How does a binder hold a largely helical surface where an acidic side chain and several amides lie among leucines, isoleucines and a tryptophan? Covering the greasy groups also strips water from their polar neighbours, which then need new partners. That is the problem our nanobody faces on a DUF4806 domain-containing protein from Calyptratae.

Here is the target: MKSGVICLLQKRLLQRVGGKDVTCFIKMAIKTVISDELAVNLTWRGTSEKPSIQQFSIINLIADLSHLNYKTASVFDINRVCQQHFLHAKNRVNRKLKTVNH

And here is the starting nanobody: QVQLQESGGGLVQPGGSLRLSCAASGRTSSTGPMGWFRQAPGKGREFVASIYYYTGSTDYTDSVKGRFTISRDNAKNTMYLQMNNLKPEDTATYYCARLRPFGDLRDVNSADHWGQGTQVTVSS

This is the structural model for those sequences.
């Protein structure tokens, strides 16, 4: 529940996030507030092993901002983009490690 | 578990006013979008108004624009619907709902929780 204080700073940061369309904005907003290393341990909808990011209040803030600033995209497209972001988080972490270690 | 409790319904003459309240309680976050839907006898539930938590952005069905005002008091976890210039066609059971953040808020299927409803009757 410490999201209240951290959410104020994140709110100001997220208000500066842009994107050409709503799915780009949502993806960049999630990346801004959730590190790839944390994302490895999360899913978009939840499983028995990993919790859903949607239980976090920051997701409601991202939704509010997306509605304010963009035309609505389909729920299917939003869910697809978000699911892929979390599904591939380990690959992004592994690519970071490779670029550091050469 | 989320509980939503509506109040403020009643019988009113055409041209009159009512204010509905929806108090939210429970362990789940109250920062999601919320809305009012209504159901006239023999009809399905239809969208009336919605409001976002952080931005306060609102939406209304066309038949209530200029007459109804949705608002929320986030400190009290309470949403309101001020209904002015009421007409017989506004007669319905009014439901408050918590809505999924990335859905079409006008769609009844975007609601994941409903209140029990409060009756509004507009009659001479």
């Amino acid at each position: 529940m410490k999201s209240g204080v951290i959410c104020l700073l994140q709110k100001r940061l997220l208000q500066r996030v842009g994107g050409k369309d709503v799915t780009c904005f949502i993806k960049m907003a999630i990346k801004t507030v959730i590190s790839d290393e944390l994302a490895v341990n999360l899913t978009w909808r939840g499983t028995s092993e990993k919790p859903s990011i949607q239980q976090f209040s920051i997701i409601n803030l991202i939704a509010d901002l997306s509605h304010l600033n963009y035309k609505t995209a389909s729920v299917f497209d939003i869910n697809r983009v978000c699911q892929q972001h979390f599904l591939h988080a380990k690959n992004r972490v592994n690519r970071k490690l490779k670029t550091v270690n050469h | 578990q989320v509980q939503l409790q509506e109040s403020g319904g009643g019988l009113v003459q055409p041209g009159g006013s009512l204010r509905l309240s929806c108090a939210a309680s429970g362990r789940t976050s109250s920062t999601g979008p919320m809305g009012w839907f209504r159901q006239a006898p023999g009809k399905g539930r239809e969208f009336v108004a919605s409001i976002y938590y952080y931005t306060g952005s609102t939406d209304y069905t066309d038949s209530v624009k200029g007459r109804f005002t949705i608002s929320r008091d986030n400190a009290k976890n309470t949403m309101y619907l001020q209904m002015n210039n009421l007409k017989p066609e506004d007669t319905a059971t009014y439901y408050c709902a918590r809505l999924r953040p990335f859905g079409d808020l006008r769609d009844v299927n975007s609601a994941d929780h409903w209140g029990q409803g409060t009756q509004v009757t507009v009659s001479s």

Every structure and outcome we discuss is computed, with no affinity measured. Numbering runs sequentially along each chain, without an antibody scheme. We compare each variant with the parent sequence, the best design up to that point.

## Variant 1: T55R

We begin in CDR2 with T55R, which is predicted to be strongly deleterious. The binder's Thr55 rests against target Asp64 and Leu68, and its backbone hydrogen-bonds to Asp64. With arginine, no reliable complex emerges. Despite the nearby acid, the long side chain may not fit.

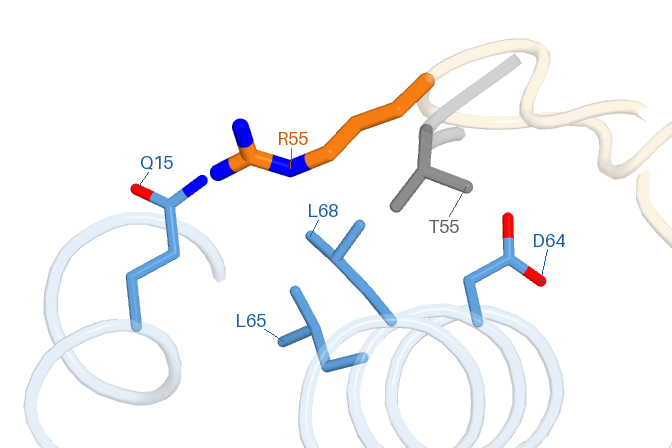
T55R beside target Asp64, Leu65 and Leu68, with the old side chain gray, the new one orange and target residues blue. Only one of the repeated predictions is pictured each time, with dashes for its possible hydrogen bonds; the description keeps to bonds found in a majority of the models.

## Variant 2: G32H, T55K, S57I

Combine G32H in CDR1 with T55K and S57I in CDR2, and computed binding falls sharply. Isoleucine cannot make the hydrogen bond that binder Ser57 offers target His67, and position 55 again carries a long cation. Lacking a dependable structure, we cannot apportion blame.

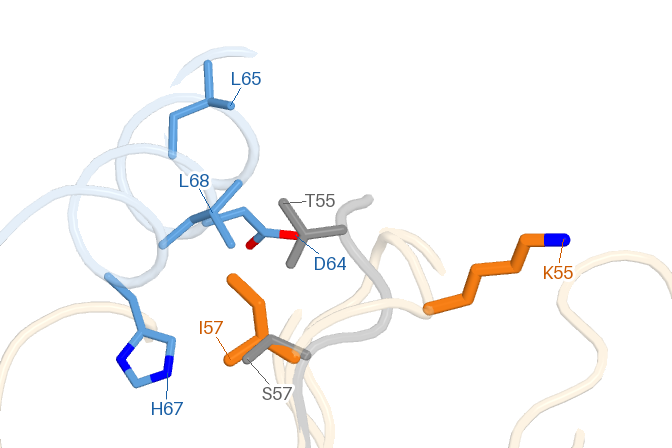
T55K and S57I near target Asp64, His67 and Leu68.

## Variant 3: Y54T

Y54T, in CDR2, is expected to reduce affinity greatly. The binder's Tyr54 lies across target Asn60, Leu61 and Asp64. Threonine probably cannot cover that stretch of helix, and the nanobody's placement becomes uncertain.

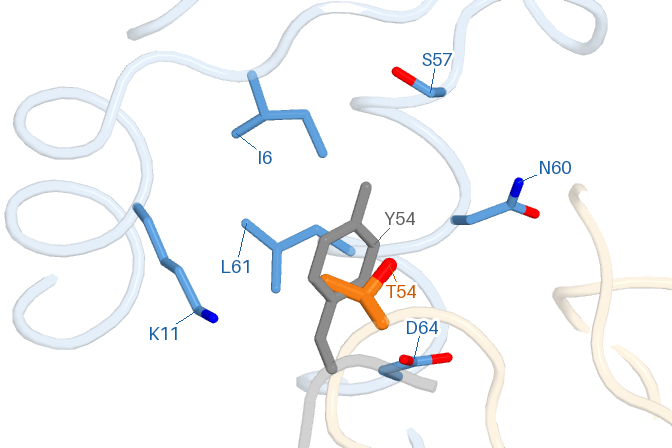
Y54T beside target Asn60, Leu61 and Asp64.

## Variant 4: Y52R

Y52R, also in CDR2, is predicted to be beneficial. Arginine preserves the tyrosine's packing against target Asp64 and His67 and adds a salt bridge to Asp64. That charge pairing seems to outweigh the loss of binder Thr55's backbone hydrogen bond. Arg52 joins the parent sequence.

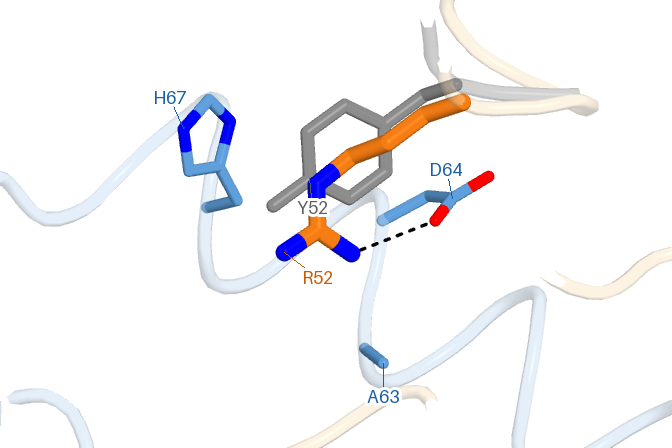
Y52R beside target Asp64 and His67.

## Variant 5: F102Q, G103Q, D104G

With F102Q, G103Q and D104G in CDR3, computed binding goes down. The binder's Phe102 nestles among target Ile26, Trp44, Ile59, Ile62, Ala63 and Ile78. Glutamine keeps Trp44 and hydrogen-bonds to target Gln54 and, through its backbone, Asn79, while positions 103 and 104 only graze the surface. Lost hydrophobic burial is one possible cause.

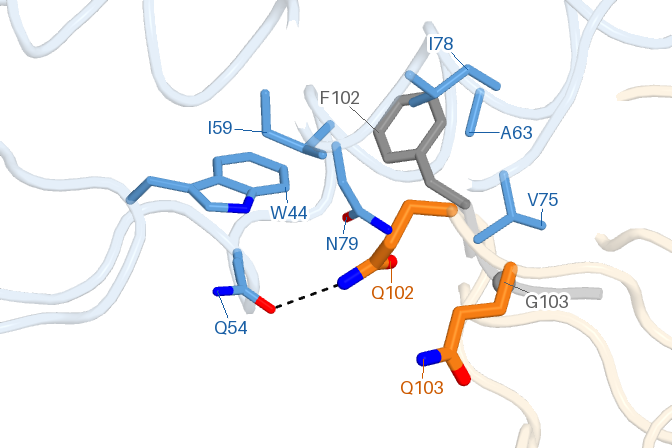
F102Q and G103Q near target Trp44, Gln54, Val75 and Asn79.

## Variant 6: Y54H, S57N, F102G

Together, Y54H, S57N and F102G are expected to reduce affinity severely. One aromatic contact shrinks in CDR2 and another disappears from CDR3, and no convincing binding mode remains. Any of the edits could contribute.

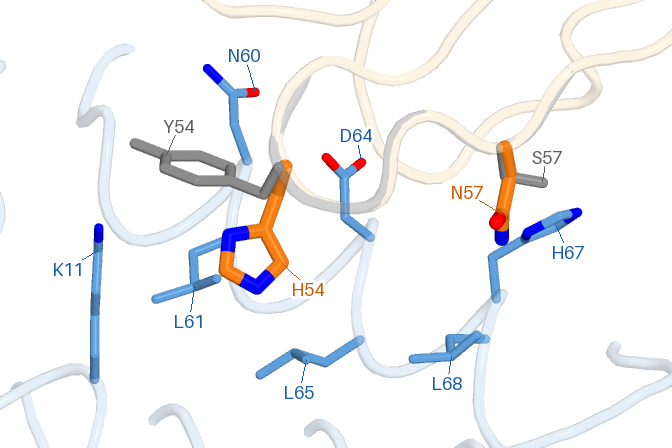
Y54H and S57N near target Asn60, Asp64 and His67.

## Variant 7: F102Q

F102Q alone is predicted to be deleterious. Glutamine touches target Trp44 and Gln54, with a backbone hydrogen bond to Asn79, but leaves the isoleucines behind. In this parent sequence, the polar contacts apparently do not repay that loss.

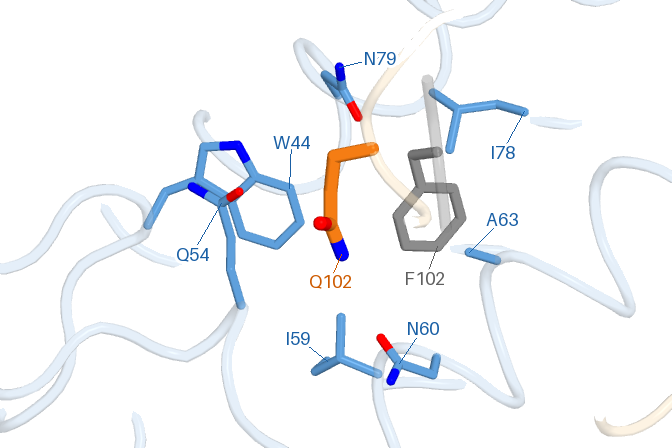
F102Q among target Trp44, Gln54, Ile59 and Asn79.

## Variant 8: G32D, P33F, F102E

Computed binding drops steeply with G32D and P33F in CDR1 plus F102E, and the complex cannot be placed with confidence. Glutamate would bring charge into a hydrophobic patch, while replacing glycine and proline could reshape CDR1 beside target Asn60. We cannot separate these effects.

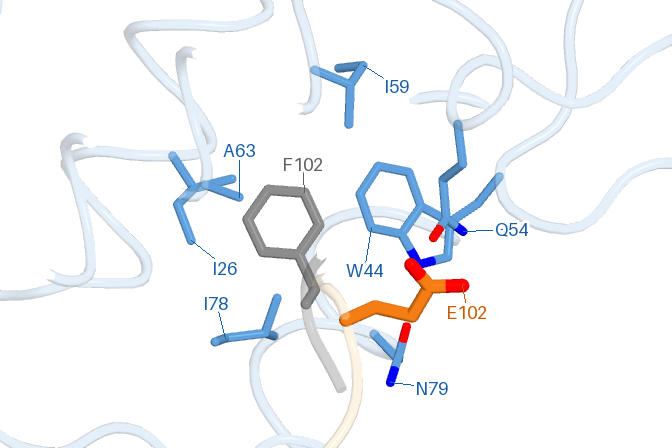
F102E near target Ile26, Trp44, Ile59 and Ile78.

## Variant 9: T31D, F102Q, G103Q

T31D in CDR1, with F102Q and G103Q, is expected to enhance affinity. Binder Thr31 hydrogen-bonds to target Asn60; aspartate bonds to and packs against both Asn60 and target Ser57. The nanobody shifts, its Thr55 reaches target Leu65, and its Gln102 sits against target Trp44, Gln54 and Asn79. Binder Gln103 merely brushes target Val75. Asp31 is a tempting explanation, but it is not tested alone. All three edits carry forward.

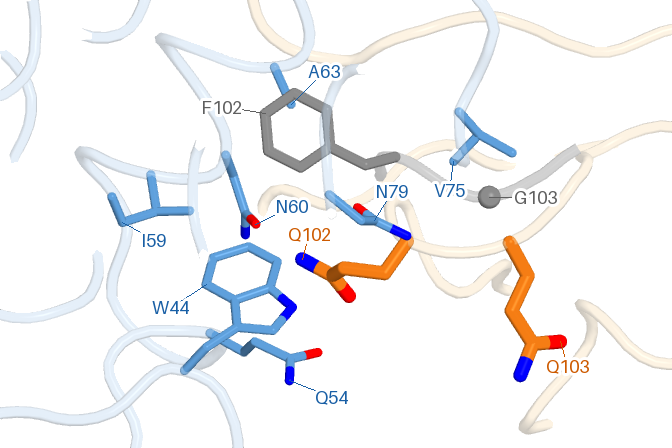
F102Q and G103Q beside target Trp44, Gln54, Val75 and Asn79.

## Variant 10: Q102F

Now restore phenylalanine with Q102F, and computed binding goes down. The ring regains its hydrophobic neighbours, but loses target Gln54, and the nanobody moves, taking its Thr55 off target Leu65. So the preference at position 102 has reversed, perhaps because the edits at 31 and 103 favor a different seating.

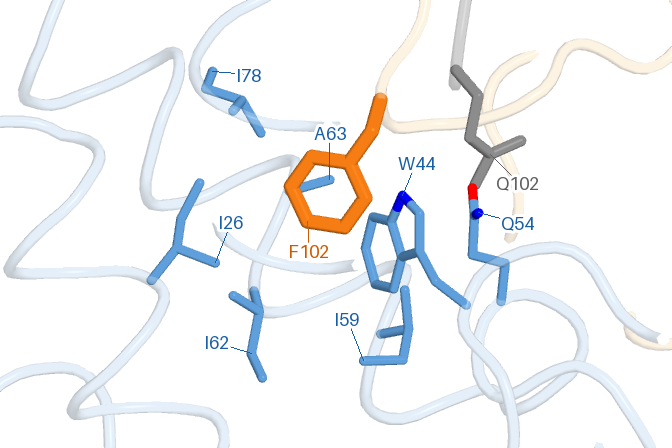
Q102F among target Ile26, Trp44, Ile59, Ile62 and Ile78.

## Variant 11: S57D

S57D, in CDR2, is predicted to be neutral. The binder's serine hardly reaches target Leu68, whereas aspartate packs there and forms a salt bridge with target Lys71. The cost of desolvating the charges may cancel the gain. We keep serine.

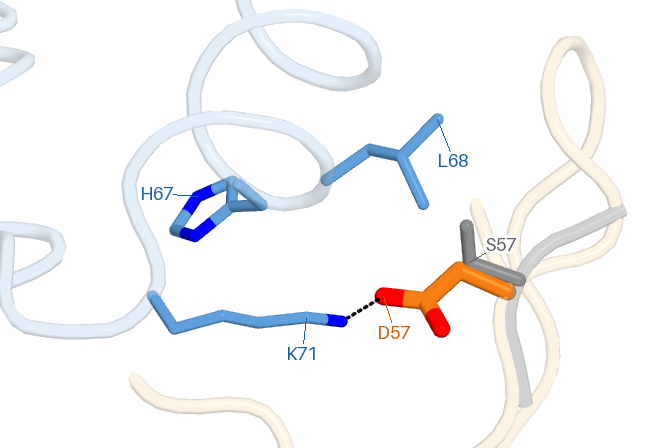
S57D beside target His67, Leu68 and Lys71.

## Variant 12: Y53T

For Y53T, in CDR2, the expected reduction in affinity is large. Binder Tyr53 only skims target Asp64, and threonine even makes a backbone hydrogen bond there, although binder Asp31 loses its packing on target Asn60. These contacts hardly explain the drop; the ring may support the loops' shape.

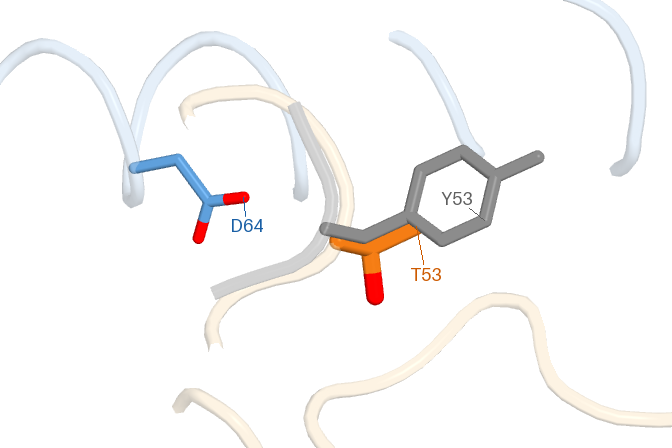
Y53T beside target Asp64.

## Variant 13: D31S, Y53F, T55V

The set D31S, Y53F and T55V is predicted to be highly deleterious, and yields no trustworthy complex. It removes the carboxylate facing target Ser57 and Asn60, along with two CDR2 hydroxyls. Which loss matters most is unresolved.

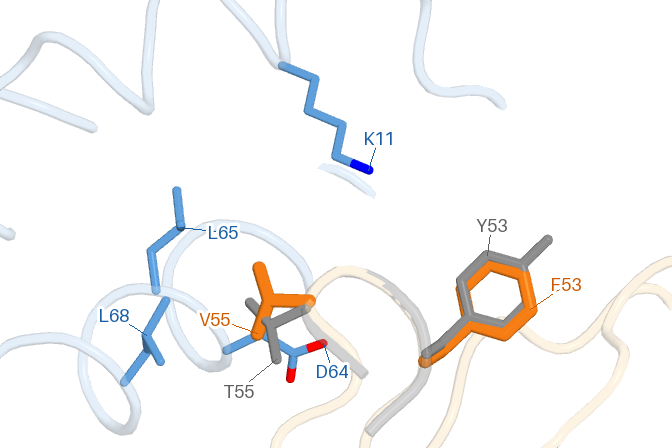
T55V and Y53F near target Asp64, Leu65 and Leu68.

## Variant 14: Q102K

Q102K sends computed binding far down. Glutamine's contacts with target Trp44, Gln54 and Asn79 vanish, and lysine scarcely meets Ile78. The nanobody repositions, bringing its Gln103 to target His67 and Tyr70. A positive charge seems poorly suited to this partly greasy patch.

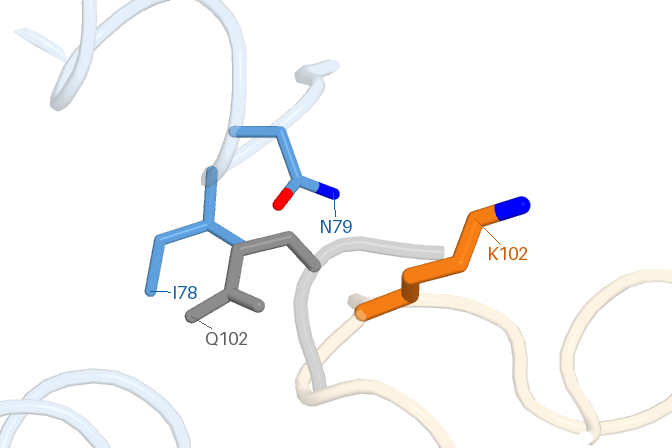
Q102K near target Ile78 and Asn79.

## Variant 15: L99F

With L99F in CDR3, computed binding goes up. Neither side chain makes lasting contact with the target. Yet binder Pro101 now packs against target Gln54 and Gln55, and binder Gln102 gains a hydrogen bond to Asn60 while giving up packing on Asn79. The larger residue plausibly adjusts the loop from behind. Phe99 enters the parent sequence.

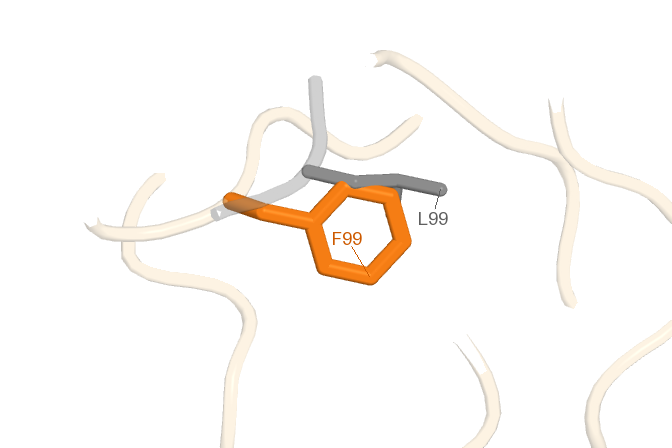
L99F, with no target residue close enough to be drawn.

## Variant 16: T55N

T55N is expected to reduce affinity markedly. Binder Thr55 now fits against target Asp64, Leu65 and Leu68, and with asparagine no credible arrangement appears. Like arginine, it lacks threonine's compact branch and methyl group, which may be what suits those leucines.

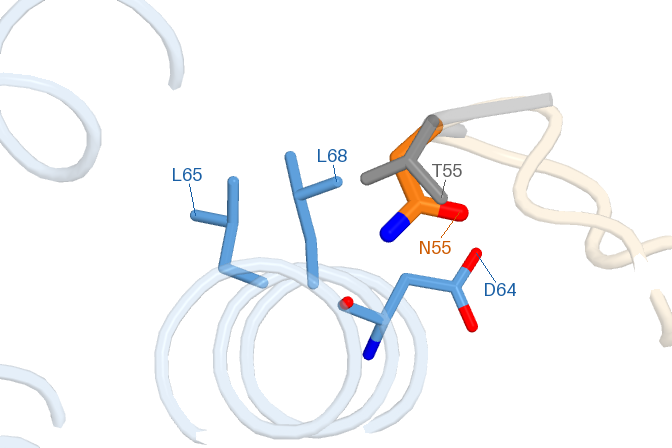
T55N beside target Asp64, Leu65 and Leu68.

## Variant 17: D31T, R52Y, Q102F

Returning to starting residues with D31T, R52Y and Q102F is predicted to be deleterious. The nanobody shifts, losing its contacts with target Ser57, the salt bridge to Asp64, and Gln102's hydrogen bonds. Renewed hydrophobic packing apparently cannot cover the combined loss.

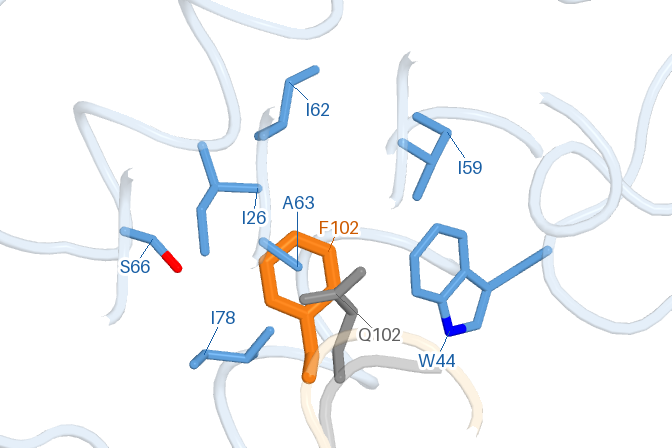
Q102F among target Ile26, Trp44, Ile62 and Ile78.

## Variant 18: P101N

P101N, in CDR3, lowers computed binding greatly and leaves the docking uncertain. Proline lies against target Gln54 and Gln55 and restricts the backbone, so asparagine may sacrifice both contact and loop shape.

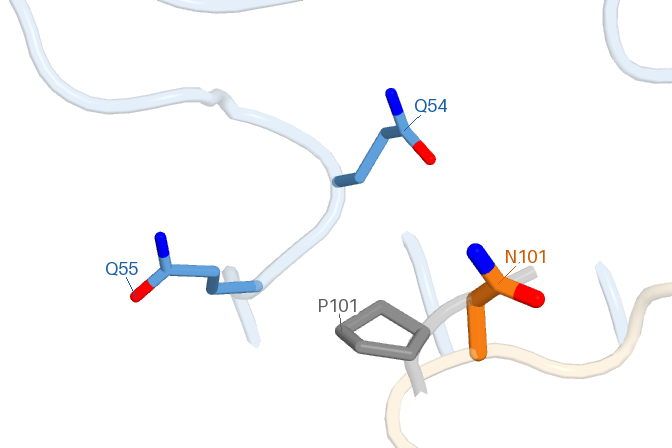
P101N beside target Gln54 and Gln55.

## What this target asks for

The best design is variant 15, carrying T31D, Y52R, L99F, F102Q and G103Q. Its interface is confidently modelled, and its predicted binding is far better than at the start.

Its sequence is: QVQLQESGGGLVQPGGSLRLSCAASGRTSSDGPMGWFRQAPGKGREFVASIRYYTGSTDYTDSVKGRFTISRDNAKNTMYLQMNNLKPEDTATYYCARFRPQQDLRDVNSADHWGQGTQVTVSS

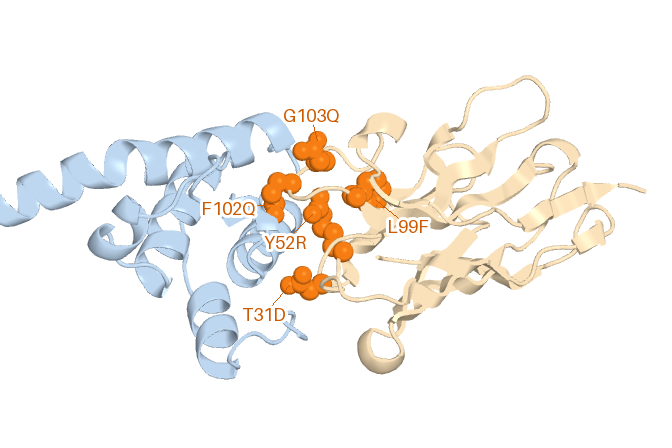
The whole final complex, with the target pale blue, the binder pale orange and side chains that differ from the start as orange spheres.

The predictions favor a CDR2 built around target Asp64: arginine at 52 for the salt bridge, tyrosine at 53, another tyrosine at 54 to cover the helix, and a compact threonine at 55 against the leucines. In CDR1, they favor aspartate at 31, hydrogen-bonding to target Ser57 and Asn60. In CDR3, they favor phenylalanine at 99 away from the interface, proline at 101, and a neutral glutamine at 102, which outperforms phenylalanine only once Asp31 and Gln103 are present.

They argue against charge at 102, longer side chains at 55, and trimming the rings at 53 or 54. And they suggest that we retest a position whenever the rest of the interface changes.